Mutations of an antibody Fv modelled against the phosphocarrier protein HPr

The starting design was an antibody Fv of 237 residues, modelled against one face of the phosphocarrier protein HPr from Coriobacteriaceae. All structures and binding effects were computed rather than measured, and they may be mistaken. Residues are numbered sequentially along each chain, not by an antibody convention.

Target: MKSFAHTITDPVGLHARPAADLARFAASCASDVHVRKRGADKEVDAKSMLAIMSLGVRTHDAVEFSIEGETEADDAPALRAFCERTF

Starting design: VH: QVQLQQSGPGLVKPSQTLSLTCGISGDSITNTDYEWNWLRQSPSRGLEWLGRTYFDSKWSNDYAVSMKSRITINPDTSRNQFSLQLNSVTPEDTAVYYCARDPSLRRRRPTKYPSVWGRGTLVTVSS VL: QSVLTQPPSASGTPGQRVTISCSGSSSYFELMKINWYQQVPGKPPKLLIYYNKKRASGVSDRFSGSKSGTSASLAISGLQSEDEADYYCEAYDFRINEIVFGGGTKLTVL

Predicted starting complex, target first:
Amino acid sequence: MKSFAHTITDPVGLHARPAADLARFAASCASDVHVRKRGADKEVDAKSMLAIMSLGVRTHDAVEFSIEGETEADDAPALRAFCERTF
Amino acid sequence: QVQLQQSGPGLVKPSQTLSLTCGISGDSITNTDYEWNWLRQSPSRGLEWLGRTYFDSKWSNDYAVSMKSRITINPDTSRNQFSLQLNSVTPEDTAVYYCARDPSLRRRRPTKYPSVWGRGTLVTVSS
Amino acid sequence: QSVLTQPPSASGTPGQRVTISCSGSSSYFELMKINWYQQVPGKPPKLLIYYNKKRASGVSDRFSGSKSGTSASLAISGLQSEDEADYYCEAYDFRINEIVFGGGTKLTVL
């Protein structure tokens, strides 16, 4: 399992369009990808737009990703780079 | 083991609707591990993805932006098949059309099977 | 939108190693997973490589894939006359939720 945190700078947080973009990118990863808001117990499937939105992540909130699978060593750096470029 | 069998007319007149069907054997169209695609190939445009249908709690469709105003893909669970309808065709729609099954990555532990393609159907749009 | 670019042709002699490139203009190309297909005339495309470098079942180990930065490559070692075919790179473009293909490379075995 690989994990990392990212602070959201997108002005609408992980709502509508940012949530869809994250879900689409996560879906392109073969690993299982989960996300939680830092400090919260709720962890959701990052491949689901609706699940991501249910976290209520706002601008400047931090989220924590967990990546697990055969390709996790490749998927975790890619997901981190995606987050840094996109949120 | 899994096979895709395409059927439909090979000749369609301009302005009419192109209709093709892809039958599935060895798998179920409701298998959430997979997505069901239509593609085409022509000398002028090469290989083009047209769209897909898949089941994830409900049926969903995704279409290429270039085709979105003219295309419909419908699953038929009772016949274990899916169809392509392309409206208002022109000679530029002449191509070999393919259906294909691709693994879905939306599952937590997706099955890693290679893509399976139909044999292709040449559709000519001409008067 | 993002277009995958391939050279239109490539050539080699039997026994040589040939590489076919695939590049994208998008800054997100680095994050995409590249697949490679072989197409013999009159047949549908056949998957060779997926997820940048993984070989599909039943594909000879003479075929390998790699990806670095803005470019991906298909390598064919020990070139054989039956390798003469068209080769396509393909990726899921997550930004537009579409599957995109390169223009194809015609490989000639001299």
């Amino acid at each position: 399992m690989k994990s990392f945190a990212h602070t959201i700078t997108d002005p609408v947080g992980l709502h509508a369009r940012p949530a869809a973009d994250l879900a689409r990118f996560a879906a392109s990863c073969a690993s299982d990808v989960h996300v939680r808001k830092r400090g919260a117990d709720k962890e959701v499937d990052a491949k689901s737009m609706l699940a991501i939105m249910s976290l209520g992540v706002r601008t400047h909130d931090a989220v924590e990703f967990s990546i697990e699978g055969e390709t996790e060593a490749d998927d975790a750096p890619a997901l981190r780079a995606f987050c840094e470029r996109t949120f | 083991q899994v096979q895709l069998q395409q059927s439909g007319p090979g000749l369609v007149k301009p302005s009419q609707t192109l209709s093709l069907t892809c039958g599935i054997s060895g798998d179920s169209i409701t298998n959430t591990d997979y997505e069901w695609n239509w593609l085409r190939q022509s000398p002028s445009r090469g290989l083009e993805w047209l769209g897909r249908t898949y089941f994830d709690s409900k049926w969903s469709n995704d279409y290429a932006v270039s085709m979105k105003s003219r295309i419909t893909i419908n699953p038929d669970t009772s016949r274990n098949q899916f169809s392509l309808q392309l409206n208002s065709v022109t000679p530029e729609d002449t191509a070999v059309y393919y259906c294909a099954r691709d693994p879905s990555l939306r599952r937590r532990r997706p099955t890693k099977y290679p893509s399976v393609w139909g044999r292709g159907t040449l559709v000519t749009v001409s008067s | 939108q993002s277009v995958l670019t391939q050279p239109p042709s490539a050539s080699g002699t039997p026994g040589q190693r040939v590489t076919i490139s695939c590049s994208g203009s998008s800054s997100y190309f680095e994050l995409m997973k590249i697949n490679w297909y072989q197409q013999v005339p009159g047949k549908p495309p056949k998957l060779l490589i997926y997820y940048n470098k993984k070989r599909a079942s039943g594909v000879s180990d003479r075929f390998s894939g790699s990806k670095s930065g803005t470019s991906a490559s298909l390598a064919i070692s020990g070139l054989q006359s039956e390798d003469e075919a068209d080769y396509y790179c393909e990726a899921y473009d997550f930004r537009i939720n579409e599957i995109v293909f390169g223009g194809g490379t015609k490989l000639t075995v001299l």

The light chain made most of the initial contacts. Light-chain Leu31 and Phe94 lay on a hydrophobic patch formed by target helices, around Phe25 and Phe82. Light-chain CDR-L1 also reached target Arg85 and Thr86, while CDR-L2 met target Ala30, Thr71 and the acidic Glu70, Asp74 and Asp75. In CDR-H3, heavy-chain Leu105 and Arg108 touched target Ala27 and Asp32, respectively. Each candidate was made from, and compared with, the best design so far, called the parent.

1. Light-chain Tyr28Phe removed a CDR-L1 hydroxyl from a residue that hydrogen-bonded to target Thr86. The mutation was predicted to be tolerated, and the parent was retained. Phe28 rested against target Phe82, heavy-chain Arg107 gained a backbone hydrogen bond to target Lys47, and light-chain Leu31 lost contact with target Ala81. Aromatic packing may have compensated for the missing bond to Thr86.

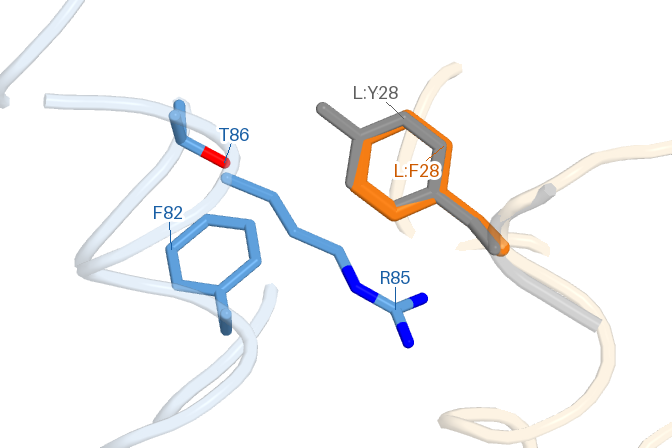
Light-chain Tyr28Phe beside target Phe82, Arg85 and Thr86, with the old side chain in gray, the new one in orange and target residues in blue. In every panel, a dashed line is a polar contact in that particular model; the text goes by what most predictions agree on, which may be fewer bonds.

2. Light-chain Tyr28Ser, Tyr92Gly and Asn97Val replaced residues that contacted target Thr86, Ser28 and Arg24, respectively. By the model, this candidate was less likely to bind, and it was discarded. Light-chain Ser28 only grazed target Arg85, and neither Gly92 nor Val97 in CDR-L3 held a stable contact. Removing two aromatic rings probably left the surface poorly covered, although no single mutation could be blamed.

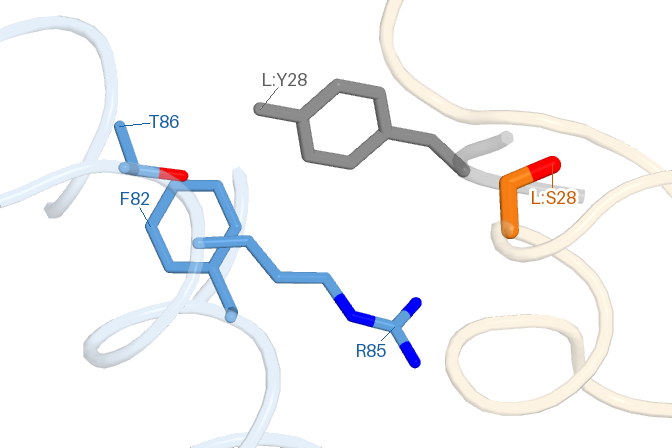
Light-chain Tyr28Ser with target Phe82, Arg85 and Thr86.

3. Heavy-chain Arg109Leu was combined with light-chain Tyr28Arg and Glu30Gly. Arg109 had brushed target Asp32, Tyr28 had bonded to target Thr86, and Glu30 had formed a salt bridge with target Arg85. The calculation strongly disfavored the combination, which was dropped. No reliable pose emerged, so new contacts could not be assigned. Removing an acid and adding a positive charge near target Arg85 plausibly turned attraction into repulsion, but the mutations were not separated.

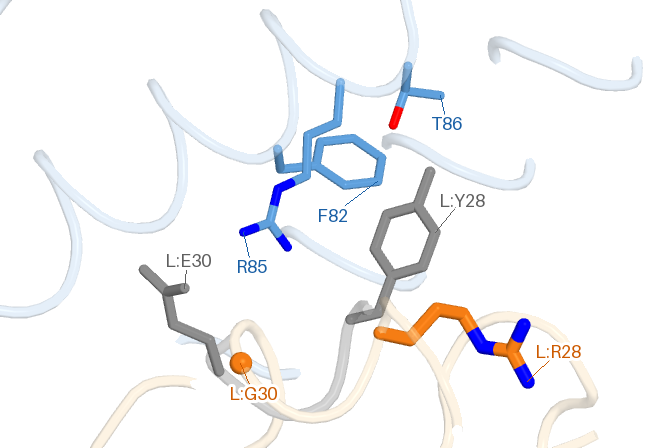
Light-chain Tyr28Arg and Glu30Gly with target Phe82, Arg85 and Thr86.

4. Heavy-chain Arg107Ala shortened a CDR-H3 residue that lay in marginal contact with target Lys47. Predicted binding was essentially unchanged, and the parent stood. Ala107 had no persistent partner, suggesting that the arginine contributed little in this design.

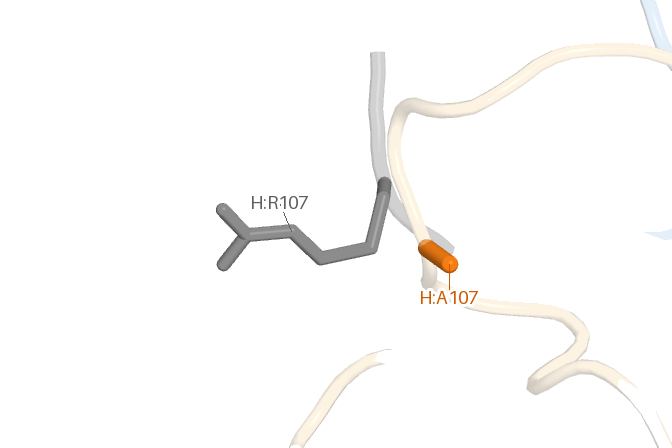
Heavy-chain Arg107Ala, with no target residue close enough to be drawn.

5. Heavy-chain Arg109Lys kept the positive charge at a position that skimmed target Asp32. The calculation neither favored nor disfavored it, so it was not adopted. Lys109 lightly touched target Ala30 instead, and neither side chain appeared to be much engaged.

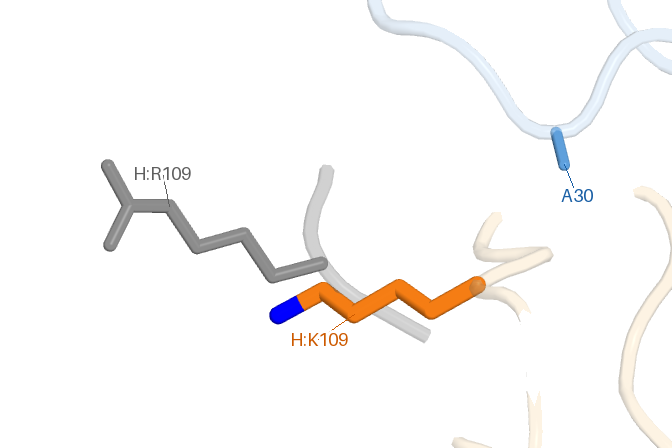
Heavy-chain Arg109Lys near target Ala30, with the old binder laid onto the new pose.

6. Heavy-chain Pro110Leu replaced a CDR-H3 proline that made only glancing contact with Ala30, in a target loop. This mutation was predicted to be advantageous, and the candidate became the parent. Leu110 formed no lasting contact, so the interface did not explain the gain. Relieving proline's constraint on the backbone may have let the loop settle differently.

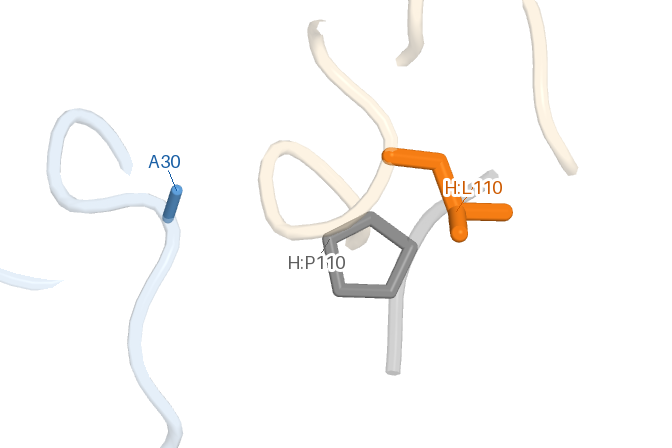
Heavy-chain Pro110Leu near target Ala30.

7. Light-chain Lys33Pro altered a CDR-L1 residue that, in the parent, hydrogen-bonded to target Ser28. The candidate was predicted to bind more weakly and was set aside. Pro33 scarcely reached that serine. Proline cannot donate a hydrogen bond, and its ring may also have distorted the loop.

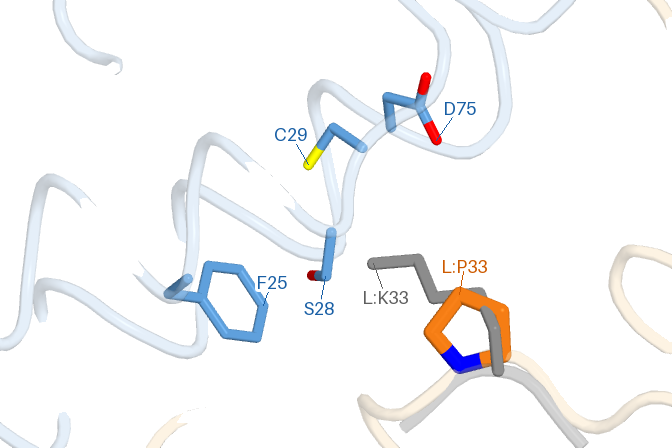
Light-chain Lys33Pro with target Phe25, Ser28, Cys29 and Asp75.

8. Light-chain Tyr28Asn exchanged a ring that now lay against target Phe82 and Arg85, and bonded to Thr86, for a small amide. The model made binding less likely, and the parent was kept. Asn28 held no stable contact, and light-chain Glu30 lost its packing against target Arg85. Since phenylalanine had been tolerated here, the ring seemed to matter more than the ability to hydrogen-bond.

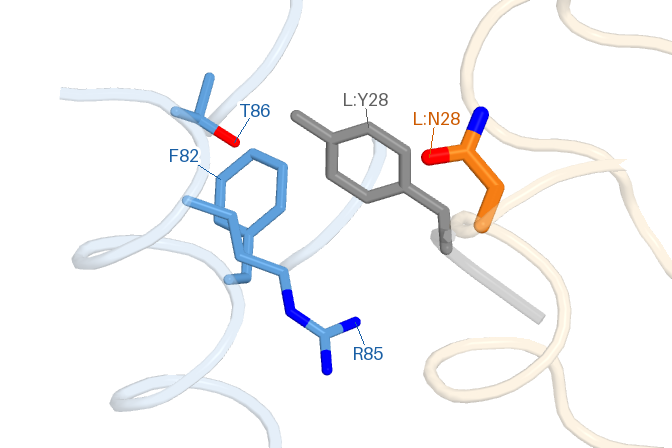
Light-chain Tyr28Asn with target Phe82, Arg85 and Thr86.

9. Light-chain Ser27Asp, Tyr28Phe and Lys54Phe were introduced together. Ser27 had made a backbone hydrogen bond to target Arg85, Tyr28 had contacted target Phe82, Arg85 and Thr86, and Lys54 in CDR-L2 had paired with target Glu70. The candidate was predicted to bind more tightly, and all three mutations were carried forward. Asp27 kept the backbone bond, Phe28 lay against Arg85, and Phe54 traded the salt bridge for packing on target Thr71. Heavy-chain Leu110 now reached target Ala30 and Glu70. Broader nonpolar contact and extra negative charge near Arg85 may both have helped, but this candidate could not apportion the credit.

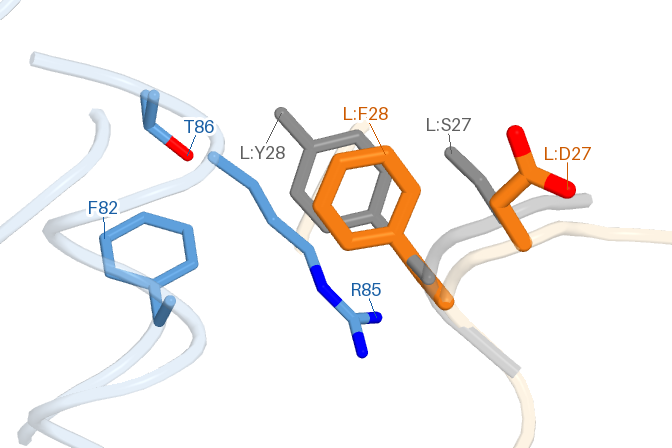
Light-chain Tyr28Phe and Ser27Asp with target Phe82, Arg85 and Thr86.

10. Light-chain Phe28Tyr restored the hydroxyl to the ring resting on target Arg85. The reversal was disfavored by the calculation, so phenylalanine stayed. Tyr28 only brushed target Arg85 and Thr86 and did not recover its earlier hydrogen bond. The two rings had been comparable in the starting design, so the preference apparently depended on the mutations made since.

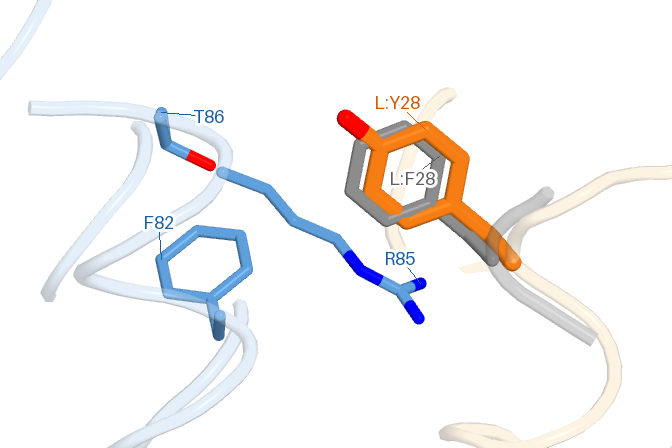
Light-chain Phe28Tyr with target Phe82, Arg85 and Thr86.

11. Heavy-chain Arg109Lys was made in the current parent, where the arginine lightly touched target Ala30 and Asp32. It was again predicted to be tolerated and was not retained. Lys109 had no consistent partner, in keeping with a side chain at the margin of the interface.

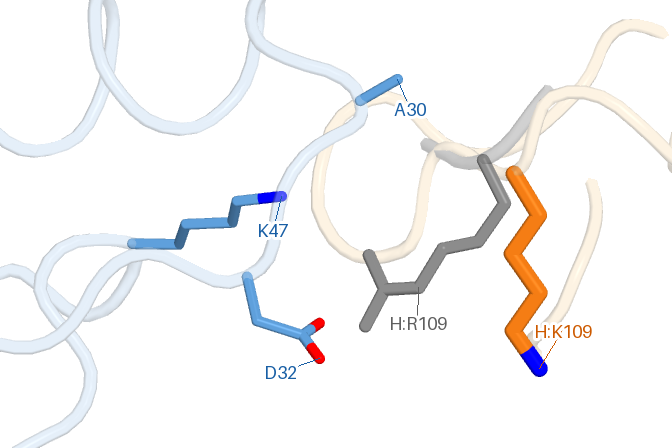
Heavy-chain Arg109Lys with target Ala30, Asp32 and Lys47.

12. Heavy-chain Arg109Lys was combined with light-chain Tyr51Phe and Asn97Ile. Arg109 had grazed target Ala30 and Asp32, and Asn97 had lain against target Arg24. Tyr51 had packed against target Cys29, Ala30 and Thr71, with hydrogen bonds to Asp75 and the Ala30 backbone. The combination was predicted to be severely damaging and was rejected. Lys109 made no stable contact, Ile97 still met Arg24, and Phe51 kept only its packing on Ala30. Light-chain Lys33 gained a salt bridge to target Asp75. Because Arg109Lys alone was neutral, the lost hydroxyl of Tyr51 was the likeliest cause, although Asn97Ile could not be excluded.

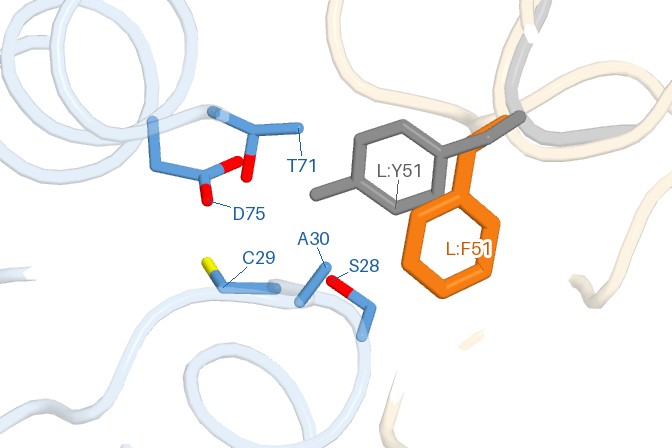
Light-chain Tyr51Phe with target Ser28, Cys29, Ala30, Thr71 and Asp75.

13. Heavy-chain Arg108Lys changed a CDR-H3 residue that by now rested against target Ser28. The calculation favored this candidate, which became the parent. Lys108 packed against Asp32, in a target strand, and formed both a salt bridge and a backbone-to-backbone hydrogen bond with it. Heavy-chain Arg109 bonded to target Ala30 through their backbones, and heavy-chain Arg107 gained packing on Ala30 and a backbone bond to target Lys47. Heavy-chain Leu110 lost contact with target Glu70. The slimmer lysine probably let CDR-H3 align with the target backbone while keeping a charge suited to Asp32.

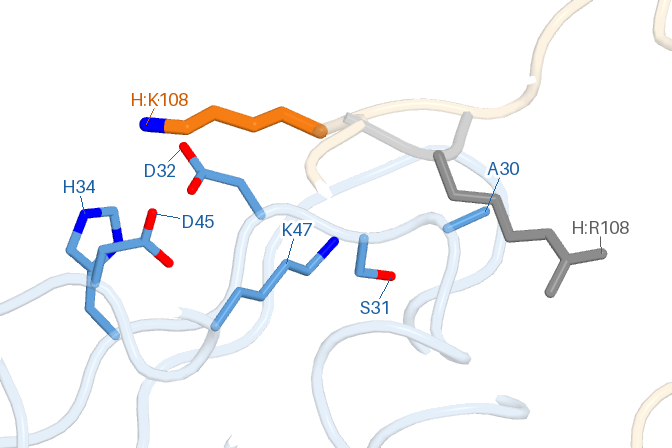
Heavy-chain Arg108Lys with target Ala30, Ser31, Asp32, His34, Asp45 and Lys47, with the old binder laid onto the new pose.

14. Light-chain Phe28Val, Leu31Val and Tyr51Gly each reduced a side chain. Phe28 had covered target Phe82 and Arg85, Leu31 had contacted target Phe25, Ala78 and Phe82, and Tyr51 had bridged target Ala30 and Asp75. By the model, the candidate was far less likely to bind, and it was discarded. It could not be placed on the target with confidence. The joint loss of hydrophobic bulk and hydrogen bonds was the probable cause, with each mutation's share unknown.

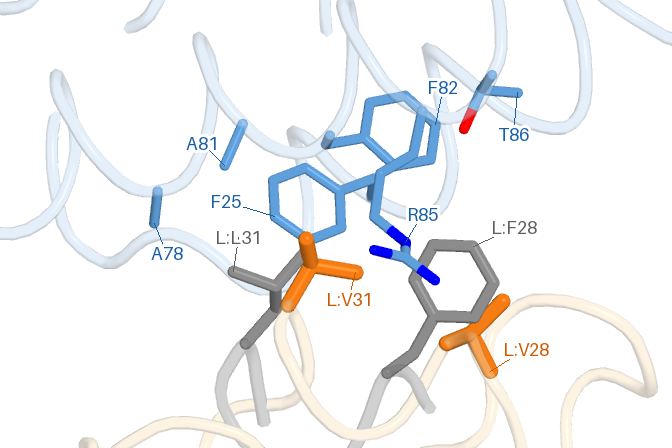
Light-chain Leu31Val and Phe28Val with target Phe25, Ala78, Ala81, Phe82, Arg85 and Thr86.

15. Heavy-chain Arg106Lys replaced a residue that just reached target Lys47 and Ser48. Weaker binding was predicted, and the arginine was kept. Lys106 made no lasting contact. Heavy-chain Arg107 lost its contacts with target Ala30 and Lys47, and heavy-chain Lys108 lost its backbone bond to target Asp32. Arg106 may therefore have supported the shape of the loop despite touching little itself.

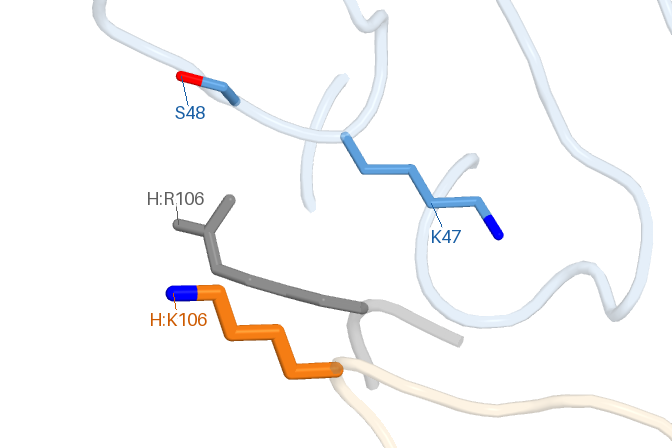
Heavy-chain Arg106Lys with target Lys47 and Ser48.

16. Light-chain Phe54Leu put a branched aliphatic group in place of the ring on target Thr71. The mutation was predicted to be damaging and was not adopted. Leu54 held no stable contact, and light-chain Tyr51 lost its packing on target Cys29, although heavy-chain Lys108 gained a salt bridge to target Asp45. Hydrophobicity alone seemed insufficient, perhaps because leucine lacked the reach of the ring.

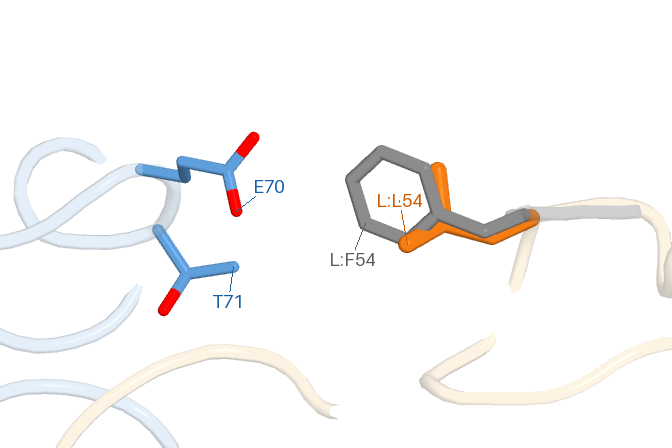
Light-chain Phe54Leu with target Glu70 and Thr71.

17. Light-chain Phe94Met replaced the CDR-L3 ring that lay against target Arg24, Phe25 and Phe82. The candidate was predicted to bind much more weakly, and the parent was retained. Met94 touched the same residues, and the light chain gained contacts with target Glu70, Asp74 and Ala81. However, heavy-chain Arg107 lost its contacts with target Ala30 and Lys47, and heavy-chain Lys108 lost its backbone bond to target Asp32. The local contacts did not explain so large an effect. A rigid ring may have fitted the aromatic patch better and held the whole Fv in register.

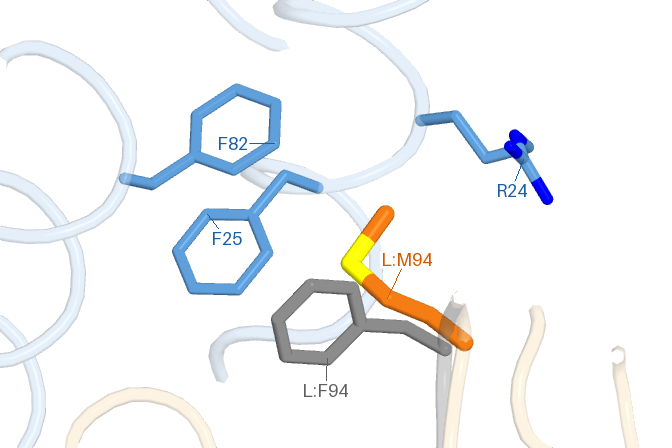
Light-chain Phe94Met with target Arg24, Phe25 and Phe82, with the old binder laid onto the new pose.

18. Heavy-chain Arg107Gly removed a side chain from a residue that now hydrogen-bonded to the backbone of target Ala27 and Ser28, packed on Ala30 and made a backbone bond to Lys47. The calculation disfavored it, and the parent stood. Gly107 only grazed Lys47, and the backbone bonds from heavy-chain Lys108 and Arg109 to target Asp32 and Ala30 disappeared. Alanine had been tolerated when this position was scarcely engaged, so the penalty could reflect the arginine's newer contacts, the flexibility of glycine, or both.

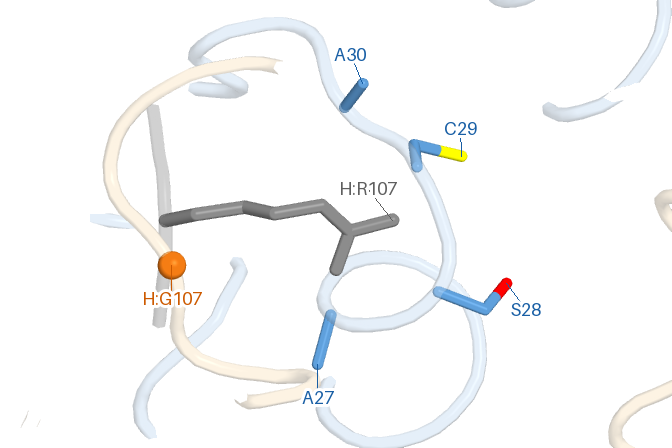
Heavy-chain Arg107Gly with target Ala27, Ser28, Cys29 and Ala30.

The best design overall was candidate 13, which carried heavy-chain Arg108Lys and Pro110Leu with light-chain Ser27Asp, Tyr28Phe and Lys54Phe. Its interface was modelled with confidence, and it was predicted to bind much more tightly than the starting design.

Final design: VH: QVQLQQSGPGLVKPSQTLSLTCGISGDSITNTDYEWNWLRQSPSRGLEWLGRTYFDSKWSNDYAVSMKSRITINPDTSRNQFSLQLNSVTPEDTAVYYCARDPSLRRKRLTKYPSVWGRGTLVTVSS VL: QSVLTQPPSASGTPGQRVTISCSGSSDFFELMKINWYQQVPGKPPKLLIYYNKFRASGVSDRFSGSKSGTSASLAISGLQSEDEADYYCEAYDFRINEIVFGGGTKLTVL

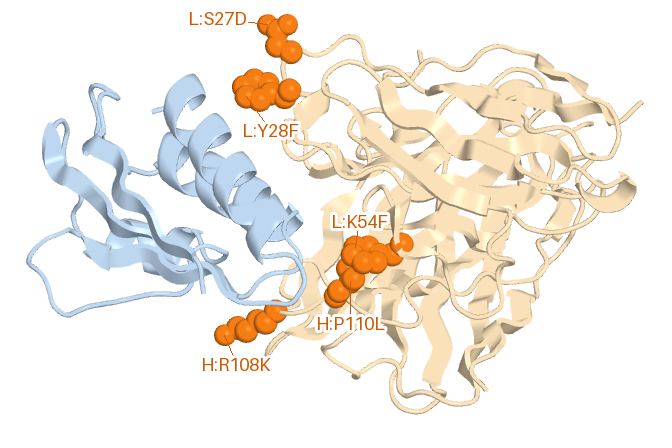
The whole final complex, with the target in pale blue, the binder in pale orange and the side chains that differ from the start as orange spheres.

On the target's helical patch around Phe25 and Phe82, the predictions favored large nonpolar side chains, especially phenylalanine at light-chain 28 and 94, with Leu31 alongside. Beside target Arg85, the best design placed light-chain Asp27 and Glu30, although neither acid was tested alone. Elsewhere on the light chain, the model preferred a hydrogen-bond donor at position 33 for target Ser28 and an aromatic ring at position 54 for target Thr71. It also appeared to favor tyrosine at position 51, whose hydroxyl could reach target Ala30 and Asp75.

Along target residues 27 to 32, the predictions favored a CDR-H3 able to pair with the backbone, with heavy-chain Arg106, Arg107, Lys108 facing target Asp32, and Leu110. Heavy-chain 109 accepted either arginine or lysine when tested. The calculations argued against shrinking the contacting aromatic residues, placing proline at light-chain 33 or glycine at heavy-chain 107, and, less certainly, adding positive charge near target Arg85. Even conservative exchanges were not reliably neutral, since their predicted effects often came with changes in neighbouring contacts.